Target: toxin RelE3 from Gammaproteobacteria, MATVVYSARALDHLEQAFAFLRRENPRAARESVVAIRSAATLLAAHPLAGRRLHGDIRELVISFGQTGYVALYRFVPARQEIRILAIRHQRELHYRP
Starting binder, an antibody Fv with heavy chain HC and light chain LC: VH: QVQLVQSGAEVKKPGSSVKVSCKASGGSISNEGISWVRQAPGQGLEWMGWIFPVFGIANYAQKFQGRVIITADESSNTAYMELNSLKSEDTAVYYCAKKLVVPSPRTPGGSLVGFDIWGQGTMVTVSS VL: DIVLTQTPLSLPVSLGDQASISCRSSQSLVDDDGDSRLHWYLQKPGQSPKLLIYKASNRASGVPDRFSGSGSGTDFTLKISRVEAEDLGVYFCSQDLSRRVTTFGAGTKLELK

The predicted pose of the binder on its target:
Amino acid sequence: MATVVYSARALDHLEQAFAFLRRENPRAARESVVAIRSAATLLAAHPLAGRRLHGDIRELVISFGQTGYVALYRFVPARQEIRILAIRHQRELHYRP
Amino acid sequence: QVQLVQSGAEVKKPGSSVKVSCKASGGSISNEGISWVRQAPGQGLEWMGWIFPVFGIANYAQKFQGRVIITADESSNTAYMELNSLKSEDTAVYYCAKKLVVPSPRTPGGSLVGFDIWGQGTMVTVSS
Amino acid sequence: DIVLTQTPLSLPVSLGDQASISCRSSQSLVDDDGDSRLHWYLQKPGQSPKLLIYKASNRASGVPDRFSGSGSGTDFTLKISRVEAEDLGVYFCSQDLSRRVTTFGAGTKLELK
């Protein structure tokens, strides 16, 4: 199974997204924790599960309740690593590397 | 207001380990994360690492990678810092700290800046 | 790694003096919002650090208006318009541009002549 690693930028995005959910919908915030952990397990077992965007960059939608996140990641086969590059709430229309 | 209360001073021998606790009251440690900062006698501040407790994700300064383990127990509202293979240069006061949340135009839940809440510090002395 | 260089390392003053402390960053500290993520702390003897200024120029709650911060990008200044006895101690600048990795300057000791 591959190891999941978060970039500093992805951790900033995750922290900000969670702070937003906790304020607006505490139940959804708790559900997001389960969803993020489940998505990490999925990617560890199935590194190519996300939709290919460009080059080796992939996108995974992580749904919980009536909302979700979008994670940008790459799989590095030589190291068996899933590198989470960015995380945004589903309502963002733009990807920013 | 959140307060951070740390475990008491410790005297350790070289080669041993220390585990310092940081208990929050008046708020949850899950909200913004907990950092650990140390200060050797007469010296400046040195950031050691951080944990985002709700996800269990920790990040460490390169200097401490492999020797430090930062954890959290949400049920007891407590963060922990364990430093292994202690040396005399690890003699320091160890602080836990929590970031300030301020309004942000791009972050509806607020932005995390600086450390506005600090524990009282835990003196760890490493001597033969 | 982002390095913060404080000057001076020691600043002897008389009560009532103005004091000025500089912090220079090895890289720009401007974040996505256009704010400079440079913060100032005071540590009095035997105490934990206390946040004075966040994002270069914003005073933290309860900080007197004799403290002011200025600068952006790489060059920052903390000024104390009229030094009082409770202002003595060590001042640190810090940065958290990536928001979860923090570095500190070496400190500036404000002390009586």

Every effect reported here rests on an interface score from a structure prediction model, so structures and outcomes alike are computed, not measured. Residues are numbered sequentially along each chain.

### Trial 1: HC G33S with HC G110M

Q: The starting design is the first parent, meaning the best design so far. What happens when two glycines gain side chains, G33S in CDR-H1 and G110M in CDR-H3?

A: The pair is predicted to be advantageous, and both mutations carry forward. Neither glycine has a steady contact with the target. S33 now hydrogen-bonds to target E15, and M110 lies against target A19, F20 and R23. HC L112 also reaches Q16, while HC E32 loses its salt bridge with R22 and HC T107 leaves Q16. A likely reason is that side chains now fill space the glycines left empty, but the trial can't divide the credit.

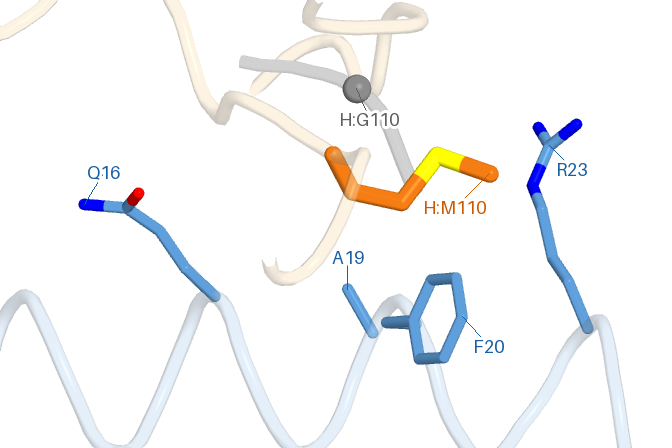
Close-up of HC G110M near target Q16, A19, F20 and R23, with the old side chain gray, the new one orange and the target blue. These views use one predicted model apiece and draw its polar contacts as dashes; some don't hold up in repeat predictions, and the text doesn't count them.

### Trial 2: HC W50V with HC F55Y

Q: Both mutations fall in CDR-H2. Can the parent take a smaller residue at 50 and an added hydroxyl at 55?

A: It can: the pair is predicted to be tolerated, with no real change, so the parent stays. W50 touches target L11, and V50 touches nothing steadily. Y55 keeps F55's neighbors L14, V33 and I36 but lets go of F18. HC S33 also loses its hydrogen bond to E15, while LC R99 gains contact with Q16. The contacts mostly shrink, and they don't explain why the score holds.

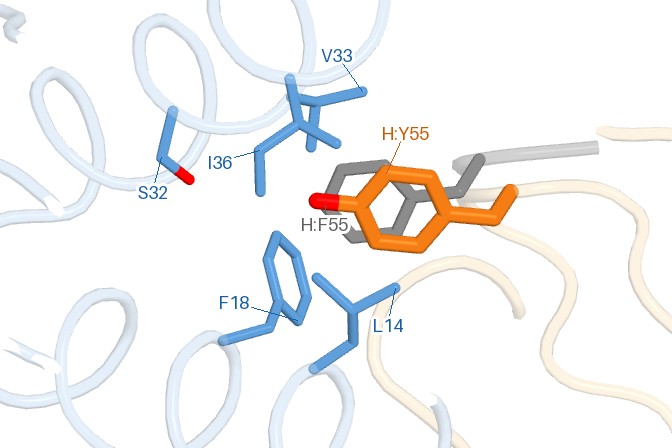
Close-up of HC F55Y near target L14, F18, S32, V33 and I36.

### Trial 3: HC M110Y

Q: M110 in CDR-H3 is flexible and greasy. Does an aromatic residue with a hydroxyl do better there?

A: By the score it is neither superior nor inferior, and the parent keeps M110. Y110 still sits against target F20 and R23, but swaps A19 for E24, to which it also hydrogen-bonds. HC V101 picks up R23. Perhaps the new polar contact only makes up for the lost hydrophobic one.

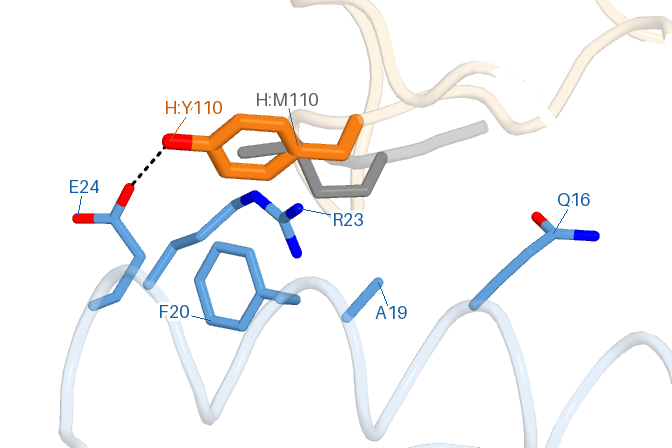
Close-up of HC M110Y near target Q16, A19, F20, R23 and E24.

### Trial 4: LC R100T

Q: R100 is in CDR-L3. What does the design lose if this long, charged residue becomes a short, neutral one?

A: Very little: the mutation is predicted to be tolerated, though it brings no gain, and the parent is unchanged. In the parent's model R100 rests on target A8, and T100 does the same. Elsewhere, HC K99 forms a salt bridge with E15. The arginine makes no charge pair in this model, which may be why its loss costs so little.

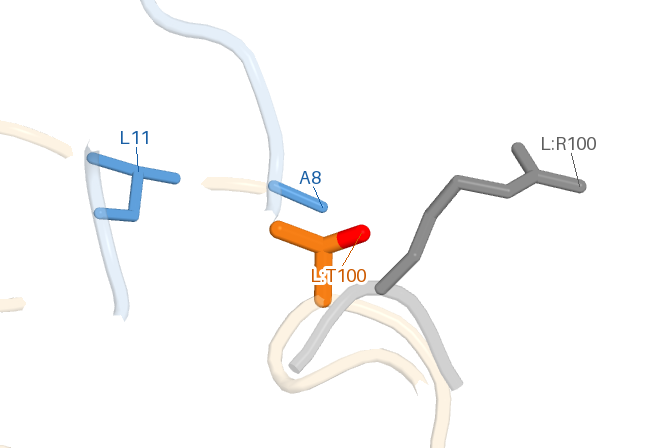
Close-up of LC R100T near target A8 and L11.

### Trial 5: LC D32E

Q: D32, in CDR-L1, has no steady contact with the target. Does the same charge on a longer side chain help?

A: The predicted effect is close to nil, and D32 stays. E32 does reach target R9 and forms a salt bridge, and HC K99 forms another with E15. An inference is that charge pairs at a watery surface repay little, since both partners give up water to meet.

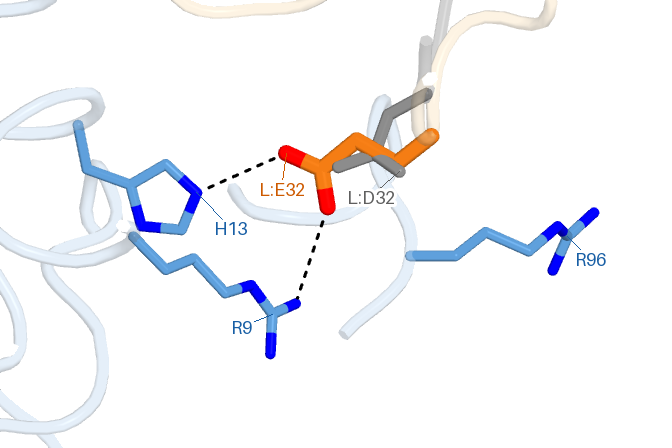
Close-up of LC D32E near target R9, H13 and R96.

### Trial 6: HC I57T

Q: I57 is a greasy residue in CDR-H2. Can threonine, similar in shape but more polar, replace it?

A: The predicted effect is negative, and the parent keeps I57. Isoleucine lies against target Y6 and L11; threonine holds on to L11 only. The likely reason is that a polar hydroxyl is a poor substitute for hydrocarbon beside these two residues.

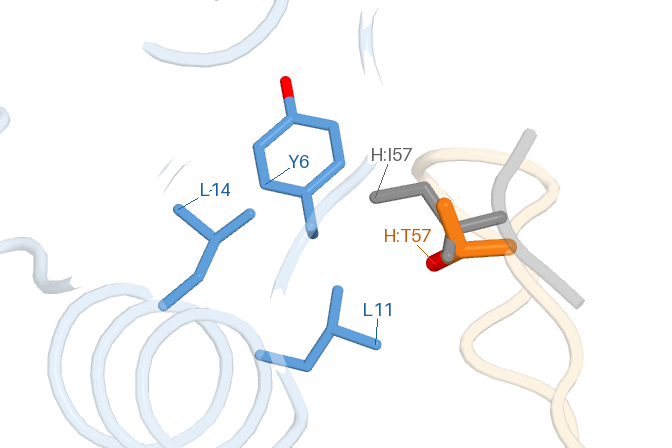
Close-up of HC I57T near target Y6, L11 and L14.

### Trial 7: HC F55W with LC D32T and LC D33E

Q: What comes of a larger aromatic in CDR-H2, made together with two changes in CDR-L1?

A: The trio is inferior by the score and is not kept. W55 touches the same target residues as F55 did: L14, F18, V33 and I36. Neither light-chain position has a steady contact before or after. The visible losses are in CDR-H3, where HC M110 leaves F20 and HC L112 leaves Q16. Tryptophan's extra bulk might shift the binder slightly, but nothing here isolates the cause.

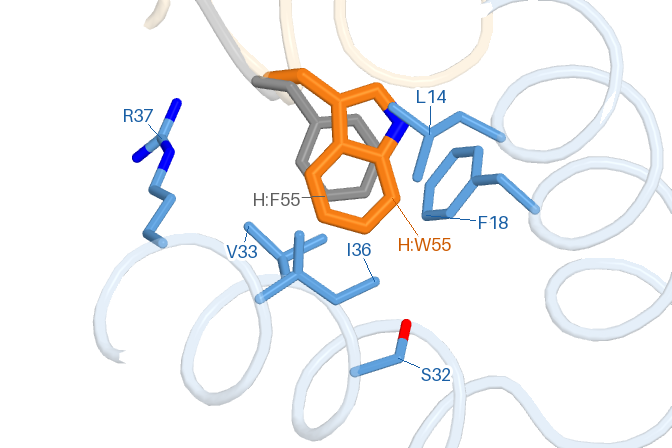
Close-up of HC F55W near target L14, F18, S32, V33, I36 and R37.

### Trial 8: HC W50N with HC F52Y and HC V54I

Q: Three CDR-H2 positions change at once, two of them toward polarity. Does the loop still hold its place?

A: The trio is predicted to be severely damaging, and the parent stands. In the parent, W50 touches target L11, F52 covers L14, E15 and F18, and V54 meets F18 and V33 while its backbone hydrogen-bonds to R37. In the mutant the model can't place the binder with confidence, so there are no new contacts to read. Added polarity against a greasy surface may contribute, but the three mutations can't be told apart.

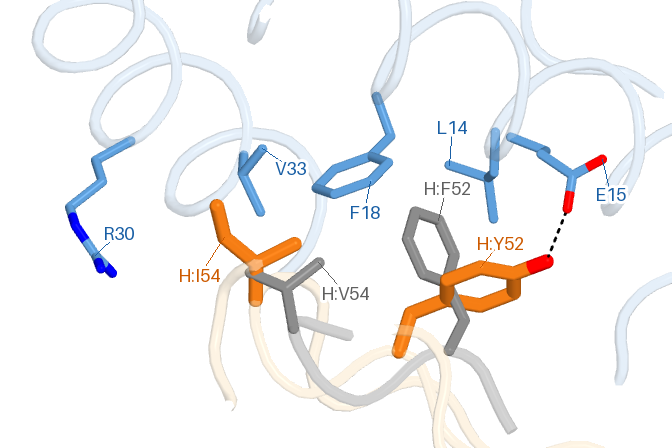
Close-up of HC V54I and HC F52Y near target L14, E15, F18, R30 and V33.

### Trial 9: HC W50Y with HC T107Y and LC D33Q

Q: Two tyrosines enter the heavy chain, in CDR-H2 and CDR-H3, and a glutamine enters CDR-L1. Do they add up to a gain?

A: No clear change is predicted, so the parent remains. Y50 keeps target L11 and adds a hydrogen bond to E15. T107 sits by E92, whereas Y107 moves to H89 and hydrogen-bonds to its backbone. LC position 33 stays out of contact. HC L112 gains a backbone hydrogen bond to Q16, but HC P108 loses F20. The contacts look richer, and they don't show why the score stays flat.

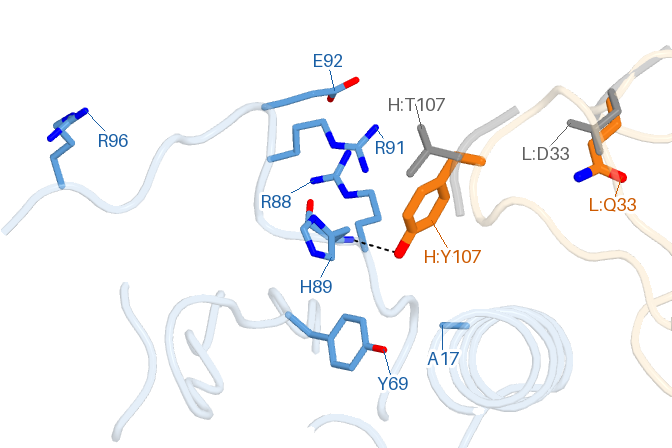
Close-up of HC T107Y and LC D33Q near target A17, Y69, R88, H89, R91, E92 and R96.

### Trial 10: HC I57A with HC P108K and HC M110P

Q: One CDR-H2 residue shrinks, and two CDR-H3 residues change character. How does the parent fare?

A: Together these mutations are predicted to be damaging, and none is kept. A57 still touches target Y6 and L11. K108 loses all of P108's contacts with Q16, A17 and F20, and P110 keeps A19 and F20 but not R23. New contacts appear: HC N59 with A8, HC E74 with R37 and HC K99 with E15. They evidently don't compensate, perhaps because hydrophobic cover is lost, though no single mutation can be blamed.

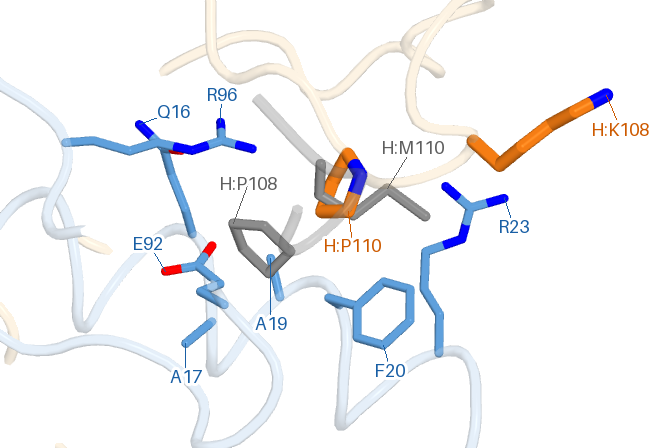
Close-up of HC M110P and HC P108K near target Q16, A17, A19, F20, R23, E92 and R96.

### Trial 11: HC I57V with HC L112I

Q: What if both swaps, one in CDR-H2 and one in CDR-H3, stay within the greasy aliphatic residues?

A: The pair is predicted to be tolerated, at no profit, and the parent is unchanged. V57 keeps target Y6 and L11, and I112 keeps E15 and Q16. Similar size and the same greasy character probably explain the even result.

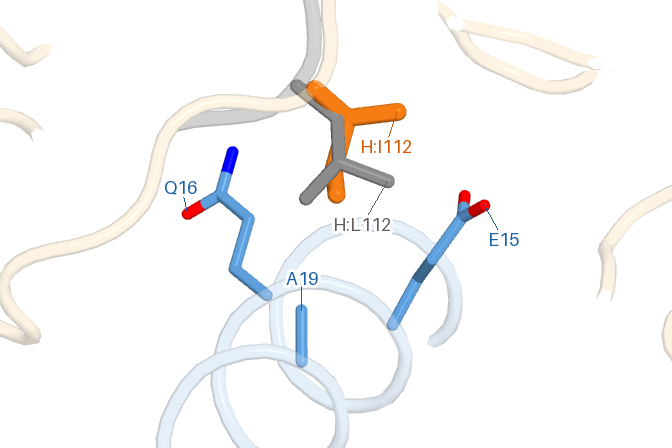
Close-up of HC L112I near target E15, Q16 and A19.

### Trial 12: HC P108S

Q: P108 in CDR-H3 touches the target. Is it needed, or will a small polar residue do?

A: Serine scores level with proline, and the parent keeps P108. Proline rests on target Q16, A17 and F20, while S108 has only a marginal contact with F20. The proline's contacts seem to be worth little here, though they don't show why.

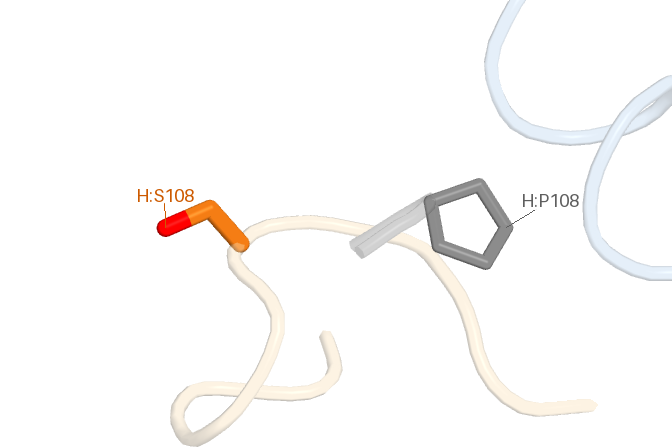
Close-up of HC P108S, with the old binder laid onto the new pose; no target residue is close enough to be drawn.

### Trial 13: HC P108G

Q: And if position 108 has no side chain at all?

A: Glycine too is predicted to be tolerated, and again the parent stays as it was. G108 only grazes target F20 and R23. Together with serine's result, this suggests that the parent doesn't depend on a side chain at 108.

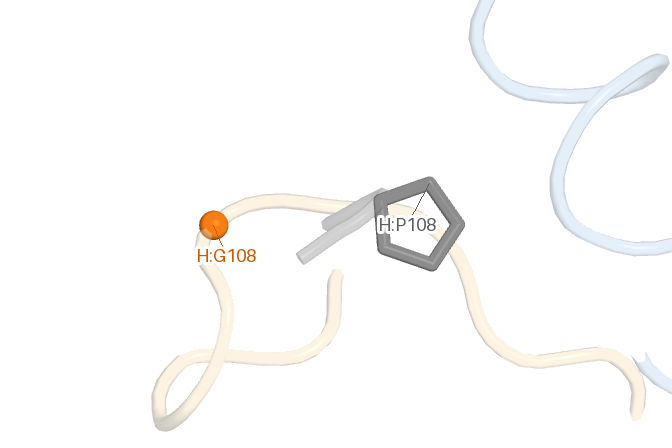
Close-up of HC P108G, with the old binder laid onto the new pose; no target residue is close enough to be drawn.

### Trial 14: HC G109Y

Q: Next door in CDR-H3, G109 just grazes target F20. What does a large aromatic with a hydroxyl do there?

A: The predicted effect is positive, and Y109 joins the parent. It covers target Q16, A17 and E92, and its side chain hydrogen-bonds to E92 and to the backbone of H89. Nearby, HC R106 forms a salt bridge with E92, HC P108 reaches H89, and HC W50 hydrogen-bonds to E15. As a single mutation it earns the credit, likely because tyrosine offers both a broad ring and a polar group.

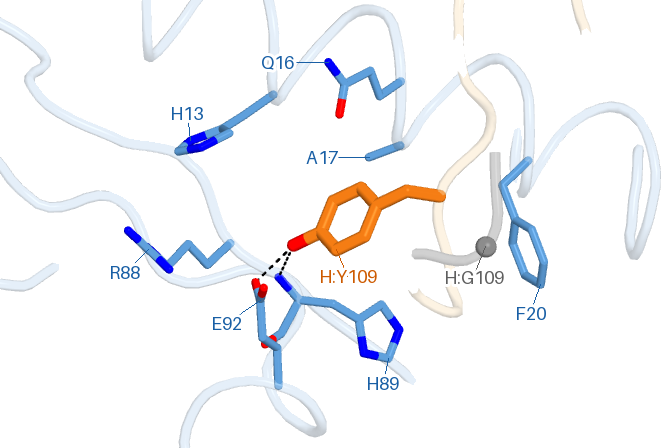
Close-up of HC G109Y near target H13, Q16, A17, F20, R88, H89 and E92.

### Trial 15: HC N31F with HC W50H and HC I57L

Q: CDR-H1 gains an aromatic, while CDR-H2 trades tryptophan for histidine and isoleucine for leucine. What is the joint effect?

A: The trio is far superior by the score, and all three mutations carry forward. N31 touches only target R22; F31 spreads over F18, R22, A29, R30 and V33. H50 keeps L11 and the hydrogen bond to E15, and L57 keeps Y6 and L11. HC E32 and HC E74 gain salt bridges with R22 and R30, and HC F52 gains L11, while HC V54 leaves F18 and HC M110 leaves R23. The wider aromatic cover is a plausible reason, but the credit is shared.

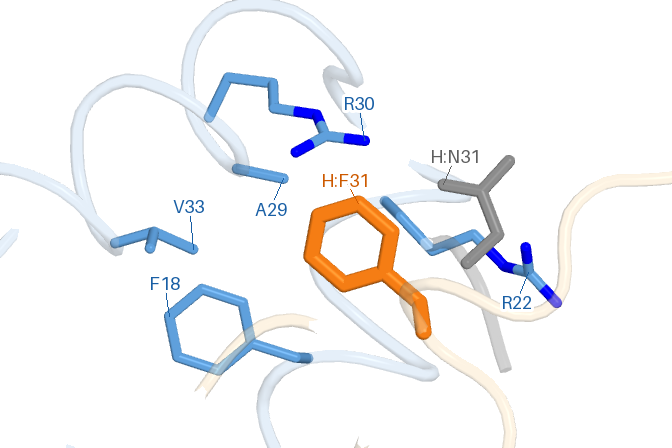
Close-up of HC N31F near target F18, R22, A29, R30 and V33.

### Trial 16: HC F31W

Q: If phenylalanine suits position 31, does a bigger aromatic suit it better?

A: It is neither better nor worse by the score, and F31 stays. W31 touches the same five target residues. The site apparently accepts either large aromatic.

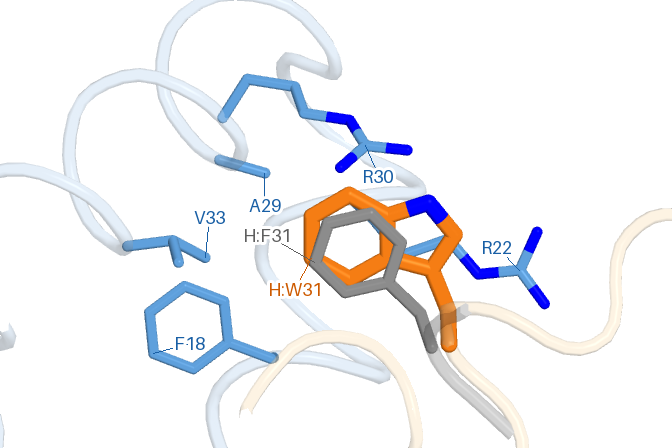
Close-up of HC F31W near target F18, R22, A29, R30 and V33.

### Trial 17: HC H50W

Q: What does restoring tryptophan at position 50 do, with the rest of the parent intact?

A: This is predicted to be damaging, so H50 stays, and histidine appears to contribute to the gain in Trial 15. W50 keeps target L11 and the hydrogen bond to E15 and even adds packing on E15, but HC F52 loses L11. Tryptophan's bulk may crowd its neighbor.

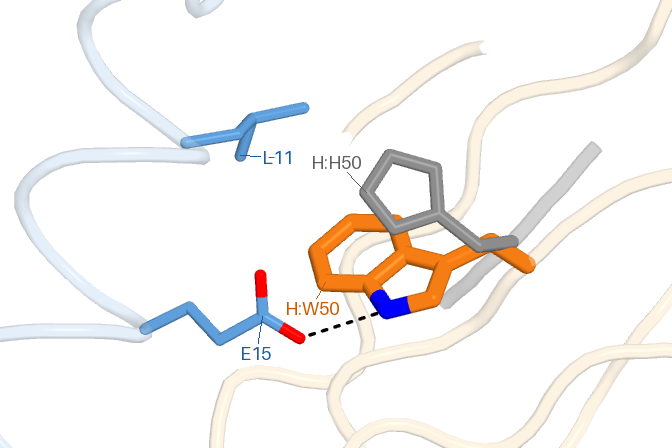
Close-up of HC H50W near target L11 and E15.

### The overall best

The best design is the parent set in Trial 15, carrying HC F31, S33, H50, L57, Y109 and M110. It is predicted to be far superior to the start.

Final binder: VH: QVQLVQSGAEVKKPGSSVKVSCKASGGSISFESISWVRQAPGQGLEWMGHIFPVFGLANYAQKFQGRVIITADESSNTAYMELNSLKSEDTAVYYCAKKLVVPSPRTPYMSLVGFDIWGQGTMVTVSS VL: DIVLTQTPLSLPVSLGDQASISCRSSQSLVDDDGDSRLHWYLQKPGQSPKLLIYKASNRASGVPDRFSGSGSGTDFTLKISRVEAEDLGVYFCSQDLSRRVTTFGAGTKLELK

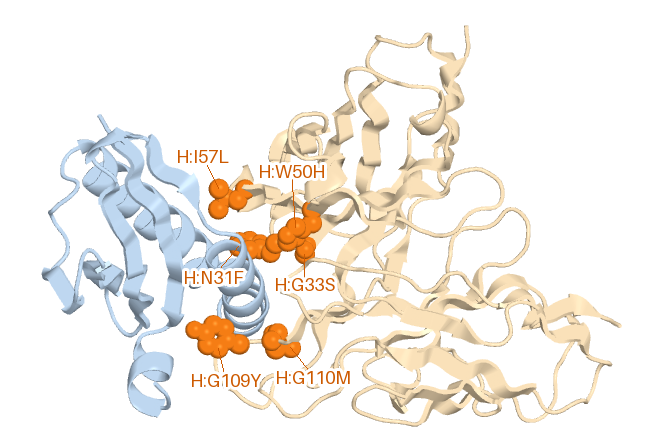
The whole final complex, with the target pale blue, the binder pale orange and the side chains that differ from the start as orange spheres.

### What this target wants from a binder

The predictions favor a heavy chain that covers the greasy helical surface of the target and meets the charges around it. At HC 31, a large aromatic, F or W, suits F18, A29 and V33 between two arginines. HC F52, V54 and F55 cover L14, F18, V33 and I36; changes there bring no gain, and the severe loss in Trial 8 urges caution, though its cause is unresolved. HC 57 wants an aliphatic side chain against Y6 and L11: L, I and V all serve, while T is damaging.

At HC 50, H is favored over W in the final setting, beside L11 and E15. HC S33 also hydrogen-bonds to E15, but its gain came together with M110. In CDR-H3, Y109 is the clearest single improvement, reaching H89 and E92. M or Y works at 110, and L or I at 112. Position 108 tolerated S and G before Y109 arrived, and is untested since.

The light chain seems less decisive: R100T and D32E changed little, although R100 pairs with D12 and E15 in the final model. What to avoid is polarity against Y6 and L11, and, less certainly, K108 or P110, which were seen only in a losing combination. An extra contact alone is no promise of a better score.